# Recognition of a Neorickettsia endonuclease by an antibody Fv

The target is an endonuclease from Neorickettsia. Its site combines strands bearing hydrophobic residues and arginines, a helix bearing glutamates, and the adjoining loops. The structures and binding outcomes described here are all computational predictions rather than experimental measurements.

Target sequence: MLKRSYRRSLNDLVGRLAEMIVALHLSIKGYMLLCRRYRNPYCELDLVCAKHEVLLFAEVKFRSSLQAVETMVDYARMEKMYPASEIFCTEFELYYRFERIFKVFLITPSVLQIITL

Starting antibody: VH: EVQLVQSGAEVKKPGASVKVSCKASGYTSILIVLHWVRQAPGQGLEWIGGIYLDFNTAKYRQKFQGRVTMTADTSTSTVYMELSSLRSEDTAVYYCARFPSWYDSDDDDGGSAVWGQGTLVTVSS VL: DVQVTQSPSSLSASVGDRVTITCRSSQSITDEYGYTSLSWYLHKPGKAPQLLIYEVSNRASGVPDRFSGSGSGTDFTLTISSLQPEDFATYYCMQKYGTRVTFGQGTKVEIK

Predicted complex (target, then binder):
């Protein structure tokens, strides 16, 4: 029980650092950060950002080294991002007409890799 | 930890306008929506409208369309509700409020509500 | 616009009674993904309303477990399992869809 709690705390800290790096990257690219770790019935969306008439839903993954893409990407979780985006746009109707883009940001100590869904 | 502080009570004559302010503090979400709700004596709660503070974009209940204007000043984190062509039945306590939603995030506590202290507006000749 | 109607408009009860208040919407407010933004408030004269239940069945922080909510679609219920002296107040359901909000007309709970 203590080992499980300790392990989750470390993973959460690393995940928050990775999310902060991606948020800064997106801010430099001109995105406005709307929401962090938006949780709804389908999934937790790590970052929701907007630029012009585009709404970006981003998942952030940290790994110590690169692995096969299939191992790093949870495609079942990614399938839930679109329904989650519908709930977001229902709650925040300002963005109802925005084009929705879904990306996964993979961060290692040496690279940032972007996967468009 | 969101706090909403409203302007003081007002006495107005029929036909005049009133502008009530609500200053928000302790929020971090740029998606915060502040609502105006009133309660006339002996009556229930009545929603007037809501406004995105950081986008100055409002929606109004149809009943008030044409008489109400809501605006936001993002530099002071203050929203305003102006009600025109006042009648005696507009006498009420006016509240600003933030309502819960079922989502949760690092920038918003979906399971909480915050109400301002209320502003009594009295319309009498 | 969505209309919500509470029942009853008022009731008299004694301390310890089980109280049930219903809220009915004019159309389904549960979306195809199960999302429903319906909440319950307690309101006493001279005070701001107090949130009891959000999202149909979730108790707000600090709210005693004698309060519970249920329902889906068009029909929703607030239950007070054992009424306490501080529970004599007016209760409102509130529906929210995006920015738009509708309150029920209220249910006054009075001491018998």
């Amino acid at each position: 029980m203590l080992k499980r709690s300790y392990r989750r705390s470390l993973n959460d800290l690393v995940g928050r650092l990775a999310e902060m790096i991606v948020a800064l990257h997106l801010s430099i690219k001109g995105y406005m950060l709307l929401c962090r770790r938006y949780r709804n019935p389908y999934c937790e969306l790590d970052l929701v950002c907007a630029k012009h008439e585009v709404l970006l839903f981003a998942e952030v993954k940290f790994r110590s080294s690169l692995q096969a893409v299939e191992t790093m990407v949870d495609y079942a979780r990614m399938e839930k991002m679109y329904p989650a985006s519908e709930i977001f746009c229902t709650e925040f109707e300002l963005y109802y007409r925005f084009e929705r883009i879904f990306k996964v940001f993979l961060i290692t100590p040496s690279v940032l890799q972007i996967i468009t869904l | 930890e969101v706090q909403l502080v409203q302007s003081g009570a007002e006495v107005k004559k029929p036909g005049a306008s009133v502008k009530v302010s609500c200053k928000a503090s302790g929020y971090t979400s740029i998606l915060i929506v502040l609502h105006w709700v009133r309660q006339a004596p002996g009556q229930g709660l009545e929603w007037i409208g809501g406004i995105y503070l950081d986008f100055n974009t409002a929606k109004y209940r149809q009943k008030f369309q044409g008489r109400v204007t809501m605006t936001a000043d993002t530099s002071t984190s203050t929203v305003y509700m102006e009600l025109s062509s006042l009648r005696s039945e507009d006498t009420a306590v006016y509240y600003c409020a933030r309502f819960p939603s079922w989502y949760d995030s690092d920038d918003d506590d979906g399971g909480s509500a915050v109400w301002g202290q209320g502003t009594l507006v009295t319309v009498s000749s | 616009d969505v209309q919500v109607t509470q029942s009853p408009s008022s009731l008299s009860a004694s301390v310890g009674d089980r109280v049930t208040i219903t809220c009915r919407s004019s159309q389904s407010i549960t979306d195809e993904y199960g999302y429903t933004s319906l909440s319950w408030y307690l309101h006493k004269p001279g005070k701001a309303p107090q949130l009891l239940i959000y999202e149909v069945s979730n108790r707000a922080s600090g709210v005693p477990d004698r309060f519970s909510g249920s329902g889906s679609g068009t029909d929703f219920t607030l239950t007070i399992s054992s009424l306490q002296p501080e529970d004599f107040a007016t209760y409102y359901c509130m529906q929210k869809y995006g920015t738009r909000v509708t309150f029920g007309q209220g249910t006054k709970v009075e001491i018998k």

The prefixes H: and L: mark the antibody's heavy and light chains, each numbered sequentially; unprefixed residues belong to the target.

## Round 1

The replacements L:p.Thr30Tyr and L:p.Asp31Glu alter CDR-L1 residues that make no lasting contact with the target. Our calculations indicate that the pair favors complex formation, and this design becomes the current lead.

L:Tyr30 now rests against Thr90 in the helix, while L:Glu31 remains unengaged. The ring's longer reach is a plausible cause, although neither change is tested alone.

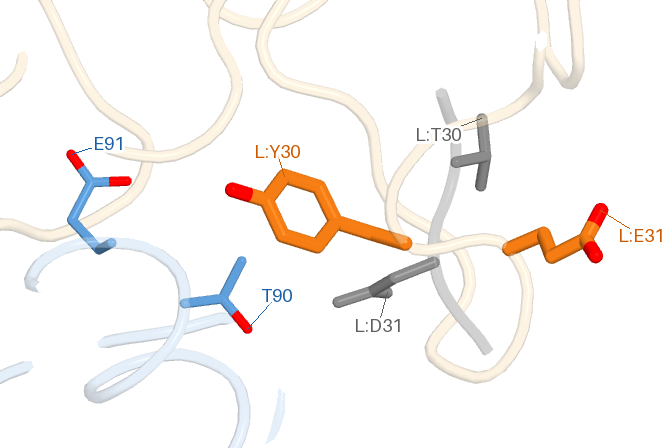
L:p.Thr30Tyr and L:p.Asp31Glu near Thr90 and Glu91, with old side chains gray, new ones orange and target residues blue. The close-ups each come from a single predicted structure, whose polar contacts are dashed; the description keeps to bonds found in a majority of the models.

## Round 2

H:p.Ile30Pro changes a residue lying against Met32 and Leu34, and H:p.Trp102Pro one that grazes Arg39 and Pro41. The model suggests that they leave affinity far lower than the current lead's, and both are dropped.

No reliable bound arrangement emerges. Losing isoleucine's hydrophobic contact with the strand may contribute, as may proline's restriction of the backbone.

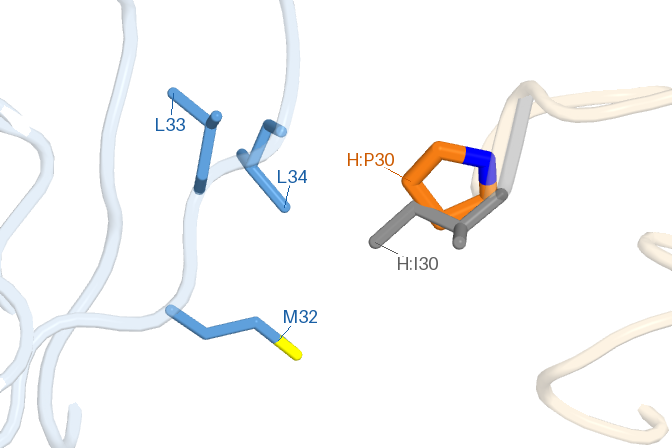
H:p.Ile30Pro superimposed on the earlier pose, beside Met32, Leu33 and Leu34.

## Round 3

This round combines H:p.Leu31Val, H:p.Tyr52Gly and H:p.Asp104Glu. H:Leu31 nestles among Leu34, Phe88, Phe92 and Tyr95; H:Tyr52 meets Phe92 and Leu94 and hydrogen-bonds to Glu93; H:Asp104 pairs backbones with Arg39. When these replacements are applied, binding is expected to weaken greatly, so the lead stands.

The antibody cannot be placed with confidence. Shrinking the leucine and removing the tyrosine ring probably uncover hydrophobic surface, though individual effects are unresolved.

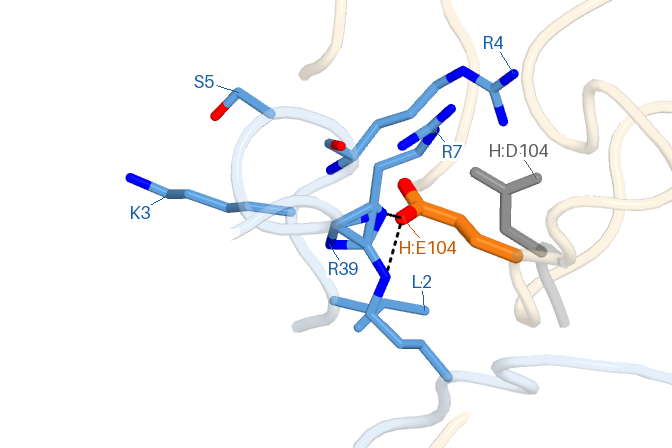
H:p.Asp104Glu with Arg39 and N-terminal target residues including Lys3, Arg4 and Arg7.

## Round 4

H:p.Asp106Tyr changes a salt-bridge partner of Arg16 and Arg39. Alongside it, L:p.Tyr30Leu replaces the ring on Thr90, and L:p.Tyr33Trp the ring on Pro83, Glu86 and Ile87. Calculations indicate that the set disfavors complex formation, and it is discarded.

H:Tyr106 retains a backbone hydrogen bond to Arg36 but cannot form salt bridges. L:Leu30 leaves Thr90, and L:Trp33 loses Glu86 and a backbone bond to Tyr42. Lost charge pairing and reduced helix contact may both matter.

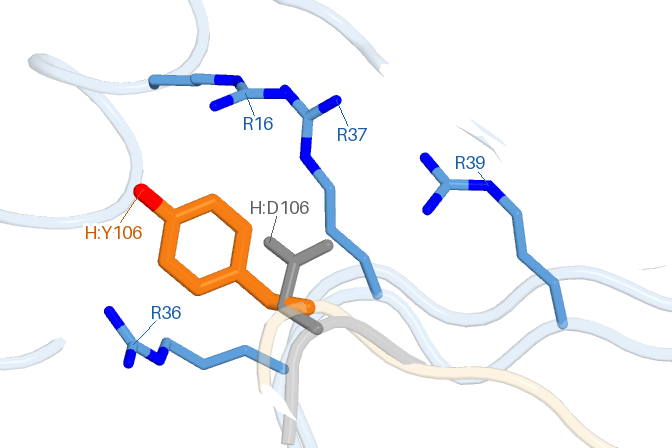
H:p.Asp106Tyr among Arg16, Arg36, Arg37 and Arg39.

## Round 5

H:p.Tyr103Arg, L:p.Tyr33His and L:p.Tyr97Phe replace tyrosines that touch, respectively, Tyr38, Glu91 and Phe92; the helix around Ile87; and Thr90. The model leaves affinity about where it was, and the lead is retained.

H:Arg103 keeps only Tyr38, L:His33 moves to the target's Tyr96, and L:Phe97 stays on Thr90, which L:Tyr30 releases. The contacts do not explain why these losses cost so little.

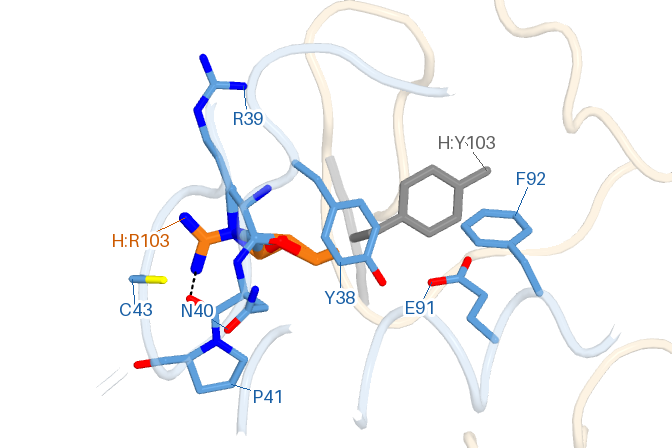
H:p.Tyr103Arg with target residues including Tyr38, Glu91 and Phe92.

## Round 6

H:p.Ser101Thr modifies a residue that brushes Glu91, and L:p.Ser37Arg one with no stable partner. With both applied, predicted binding persists essentially unchanged, and neither is adopted.

H:Thr101 remains peripheral, while L:Arg37 forms a salt bridge with Glu91. That gain may be offset by L:Tyr30 losing contact with Thr90.

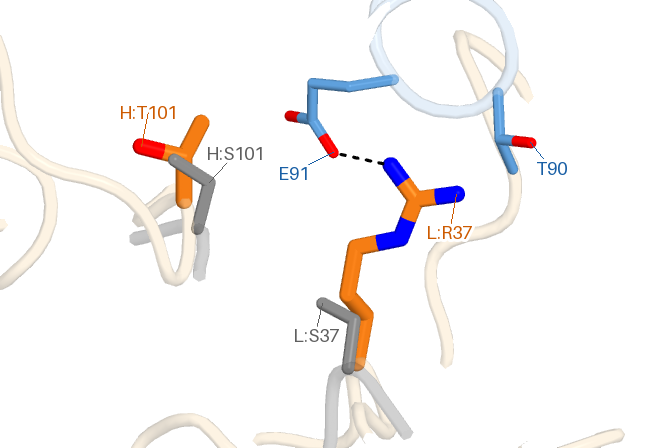
L:p.Ser37Arg and H:p.Ser101Thr near Thr90 and Glu91.

## Round 7

H:p.Asp106Glu lengthens the acid paired with Arg16 and Arg39. L:p.Glu32Val changes a residue skimming Tyr42, and L:p.Gly98Tyr one skimming Thr90, Glu91 and Glu93. Our calculations indicate that the combination strongly disfavors complex formation, and it is set aside.

No dependable complex is available to explain this. A displaced carboxylate, or crowding where glycine leaves room, could be responsible.

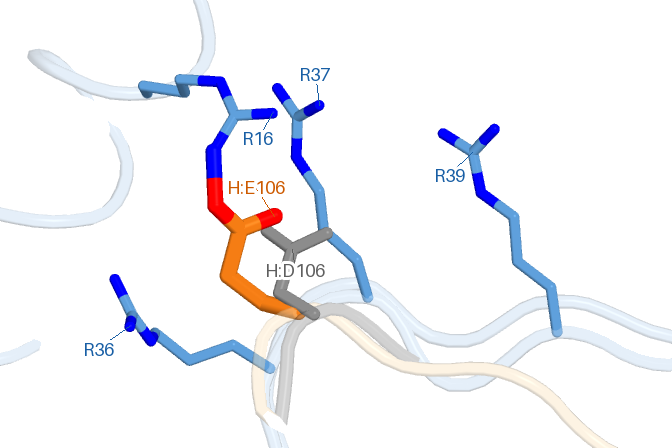
H:p.Asp106Glu with Arg16, Arg36, Arg37 and Arg39.

## Round 8

H:p.Tyr52Leu replaces the ring engaging Phe92, Glu93 and Leu94. H:p.Trp102Tyr and L:p.Glu32Ser alter glancing contacts, with Arg39 and Pro41 and with Tyr42, respectively. The model suggests much lower affinity than before, so the current lead remains.

The binding geometry becomes uncertain. Leucine cannot reproduce tyrosine's hydrogen bonding to Glu93, which makes H:52 a reasonable but unproven suspect.

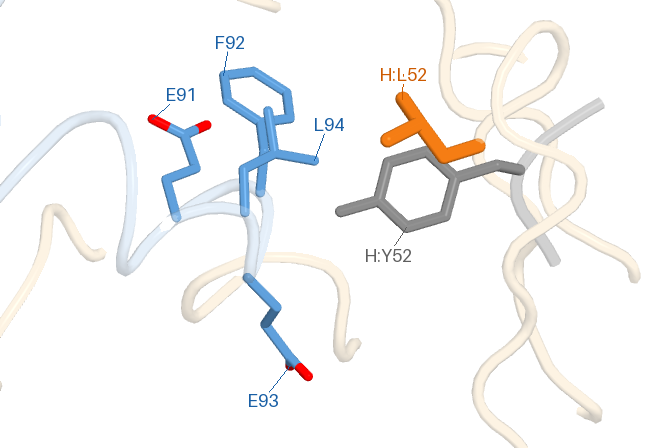
H:p.Tyr52Leu beside Glu91, Phe92, Glu93 and Leu94.

## Round 9

Here H:p.Ile30Asp accompanies H:p.Asp104Arg and L:p.Gly98Asn. The isoleucine covers Met32 and Leu34, the aspartate bonds to the Arg39 backbone, and the glycine lightly meets the helix end. Once these are applied, binding is predicted to weaken sharply, and none is kept.

The model finds no convincing placement. Plausibly, an acid suits the hydrophobic patch poorly and an arginine is repelled by the basic strand.

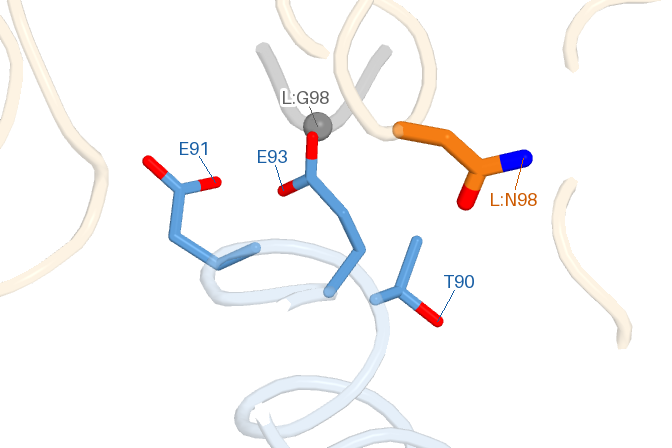
L:p.Gly98Asn superimposed on the earlier pose, near Thr90, Glu91 and Glu93.

## Round 10

H:p.Trp102Pro, L:p.Glu32Arg and L:p.Ser37Arg act on marginal residues: the tryptophan grazes Arg39 and Pro41, the glutamate grazes Tyr42, and the serine has no steady partner. Calculations indicate that together they favor complex formation, and all three enter the current lead.

H:Pro102 fits against Tyr38 and Phe92 and pairs backbones with Arg39. L:Arg32 forms a salt bridge with Glu86, and L:Arg37 with Glu91 while also hydrogen-bonding to Tyr38 and the Arg39 backbone. H:Asp104 gains a backbone bond to Arg36, although H:Leu31 loses Phe88 and H:Tyr52 its bond to Glu93.

Charge complementarity with the acidic helix and a closer CDR-H3 fit probably cooperate. Context evidently matters, since the same proline appears in round 2 and L:Arg37 in round 6.

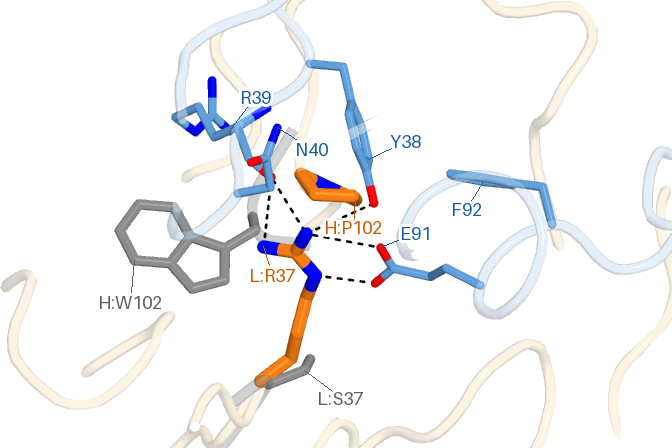
H:p.Trp102Pro and L:p.Ser37Arg with Tyr38, Arg39, Glu91 and Phe92, the old binder overlaid on the new pose.

## Round 11

The next replacements are H:p.Leu31His, H:p.Pro102Ala and H:p.Tyr103Phe. All three original residues touch Phe92; the leucine also meets Leu34, Cys35 and Tyr95, the proline Tyr38, and the tyrosine Cys35. Modelled affinity ends far below that of the current lead, which is kept.

The antibody shifts, the new residues make only faint contact, and H:Ile30 leaves Met32 and Leu34. The hydrophobic cluster appears to unravel, perhaps partly because histidine is more polar than leucine.

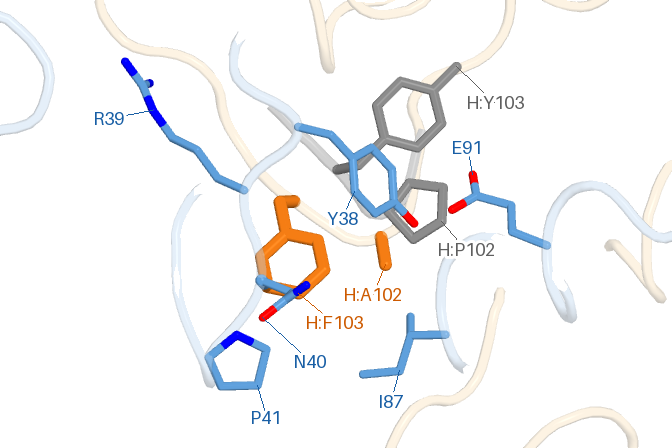
H:p.Tyr103Phe and H:p.Pro102Ala near Tyr38, Arg39 and Glu91, the old binder overlaid on the new pose.

## Round 12

H:p.Tyr103Leu replaces the ring on Cys35 and Phe92, and H:p.Ser105Phe a serine brushing Arg36. L:p.Tyr33Arg replaces a tyrosine that lies on Tyr42, Pro83 and Ile87 and hydrogen-bonds to Glu86. With these applied, binding is expected to weaken, and the lead is unchanged.

H:Leu103 preserves its neighbors, and H:Phe105 reaches Leu33, Cys35 and Arg36, but H:Leu31 loses Leu34 and Cys35. L:Arg33 makes only a backbone hydrogen bond to Thr90. The added packing seemingly fails to repay these losses.

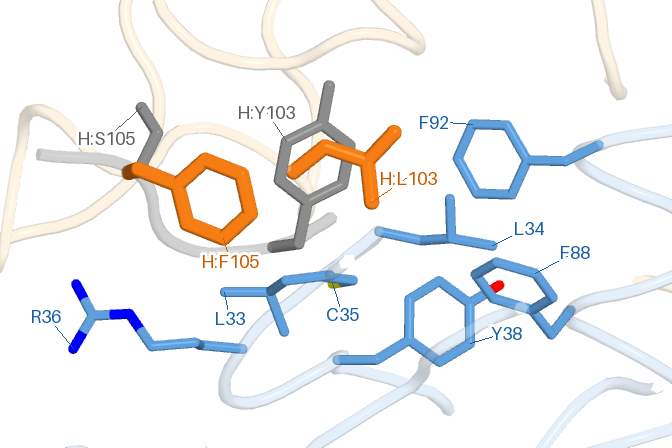
H:p.Tyr103Leu and H:p.Ser105Phe with target residues including Leu33, Cys35, Arg36 and Phe92.

## Round 13

H:p.Thr57Val changes a neighbor of Leu94, and L:p.Thr99Asp a hydrogen-bond partner of Glu93. Our calculations indicate that the pair disfavors complex formation, and it goes no further.

H:Val57 still meets Leu94. L:Asp99 bonds to Glu93 through its backbone but brings like charges together. Repulsion may drive the accompanying shift, in which H:Pro102 loses Tyr38 and Arg39.

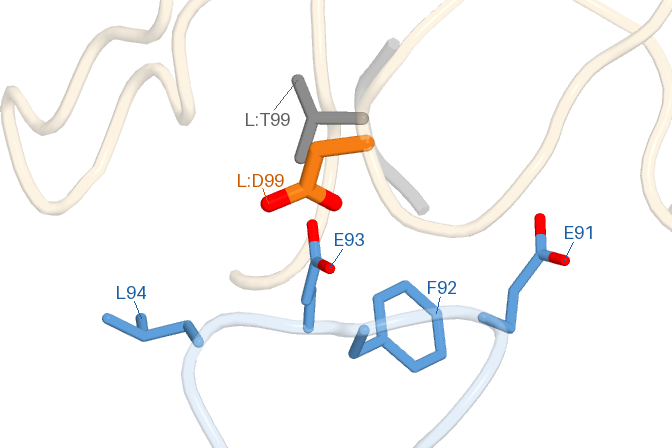
L:p.Thr99Asp beside Glu91 through Leu94, the old binder overlaid on the new pose.

## Round 14

H:p.Leu31Ile and H:p.Pro102Tyr alter the cluster around Phe92. H:p.Asp104Thr replaces an acid that forms salt bridges with Arg37 and Arg39 and pairs backbones with Arg36. The model suggests that they leave affinity much lower, and they are rejected.

In a shifted complex, H:Ile31 disengages, H:Tyr102 lies on Tyr38 and Ile87, and H:Thr104 scarcely reaches Arg36 and Arg37. Altered shape and lost charge probably both contribute.

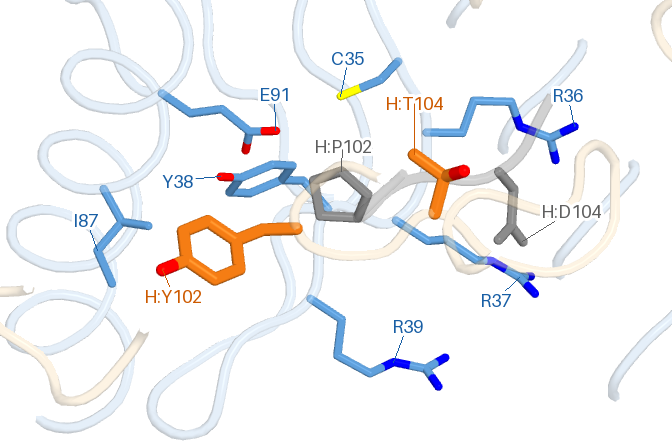
H:p.Pro102Tyr and H:p.Asp104Thr with Cys35 through Arg39, Ile87 and Glu91.

## Round 15

H:p.Asp104Thr is combined with L:p.Tyr30Thr and L:p.Arg37Leu. The aspartate pairs with Arg37 and Arg39, the tyrosine covers Ile87, Thr90 and Glu91, and L:Arg37 links Tyr38, Arg39 and Glu91. When these are applied, binding is predicted to weaken, and the lead holds.

The antibody shifts, leaving H:Thr104 with only a backbone bond to Arg39, L:Thr30 detached and L:Leu37 hardly reaching Glu91. The loss of salt bridges and aromatic packing is the likely explanation.

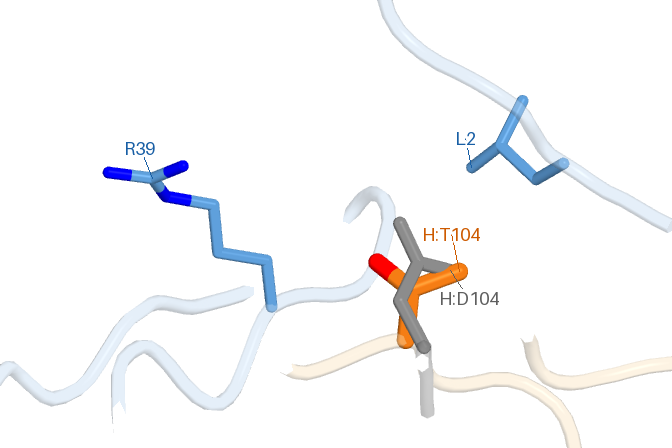
H:p.Asp104Thr with Leu2 and Arg39, the old binder overlaid on the new pose.

## What the target asks of a binder

The best design is that of round 10, carrying H:p.Trp102Pro, L:p.Thr30Tyr, L:p.Asp31Glu, L:p.Glu32Arg and L:p.Ser37Arg. It is predicted to bind far better than the starting antibody, with moderate confidence in its interface.

Final antibody: VH: EVQLVQSGAEVKKPGASVKVSCKASGYTSILIVLHWVRQAPGQGLEWIGGIYLDFNTAKYRQKFQGRVTMTADTSTSTVYMELSSLRSEDTAVYYCARFPSPYDSDDDDGGSAVWGQGTLVTVSS VL: DVQVTQSPSSLSASVGDRVTITCRSSQSIYERYGYTRLSWYLHKPGKAPQLLIYEVSNRASGVPDRFSGSGSGTDFTLTISSLQPEDFATYYCMQKYGTRVTFGQGTKVEIK

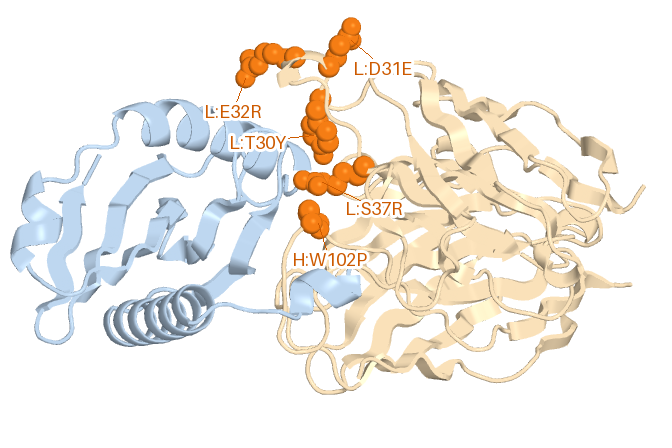
The final complex, with the target pale blue, the binder pale orange and side chains that differ from the start as orange spheres.

The predictions favor hydrophobic cover for Met32, Leu34, Phe92 and Leu94, supplied by H:Ile30, H:Leu31, H:Tyr52, H:Tyr103 and, alongside the light-chain arginines, H:Pro102. Against the basic strand, they favor aspartates at H:104 and H:106, together with backbone hydrogen bonds from CDR-H3. Along the acidic helix, they favor tyrosines at L:30 and L:33 and arginines at L:32 and L:37, with a neutral hydrogen-bonding residue at L:99 facing Glu93.

They disfavor designs that put polar residues on the hydrophobic patch, reshape H:Leu31, remove the H:Tyr52 ring, enlarge L:Gly98, replace either aspartate or bring an acid next to Glu93. Because every round combines replacements, these preferences are firmer for sets of residues than for any single position.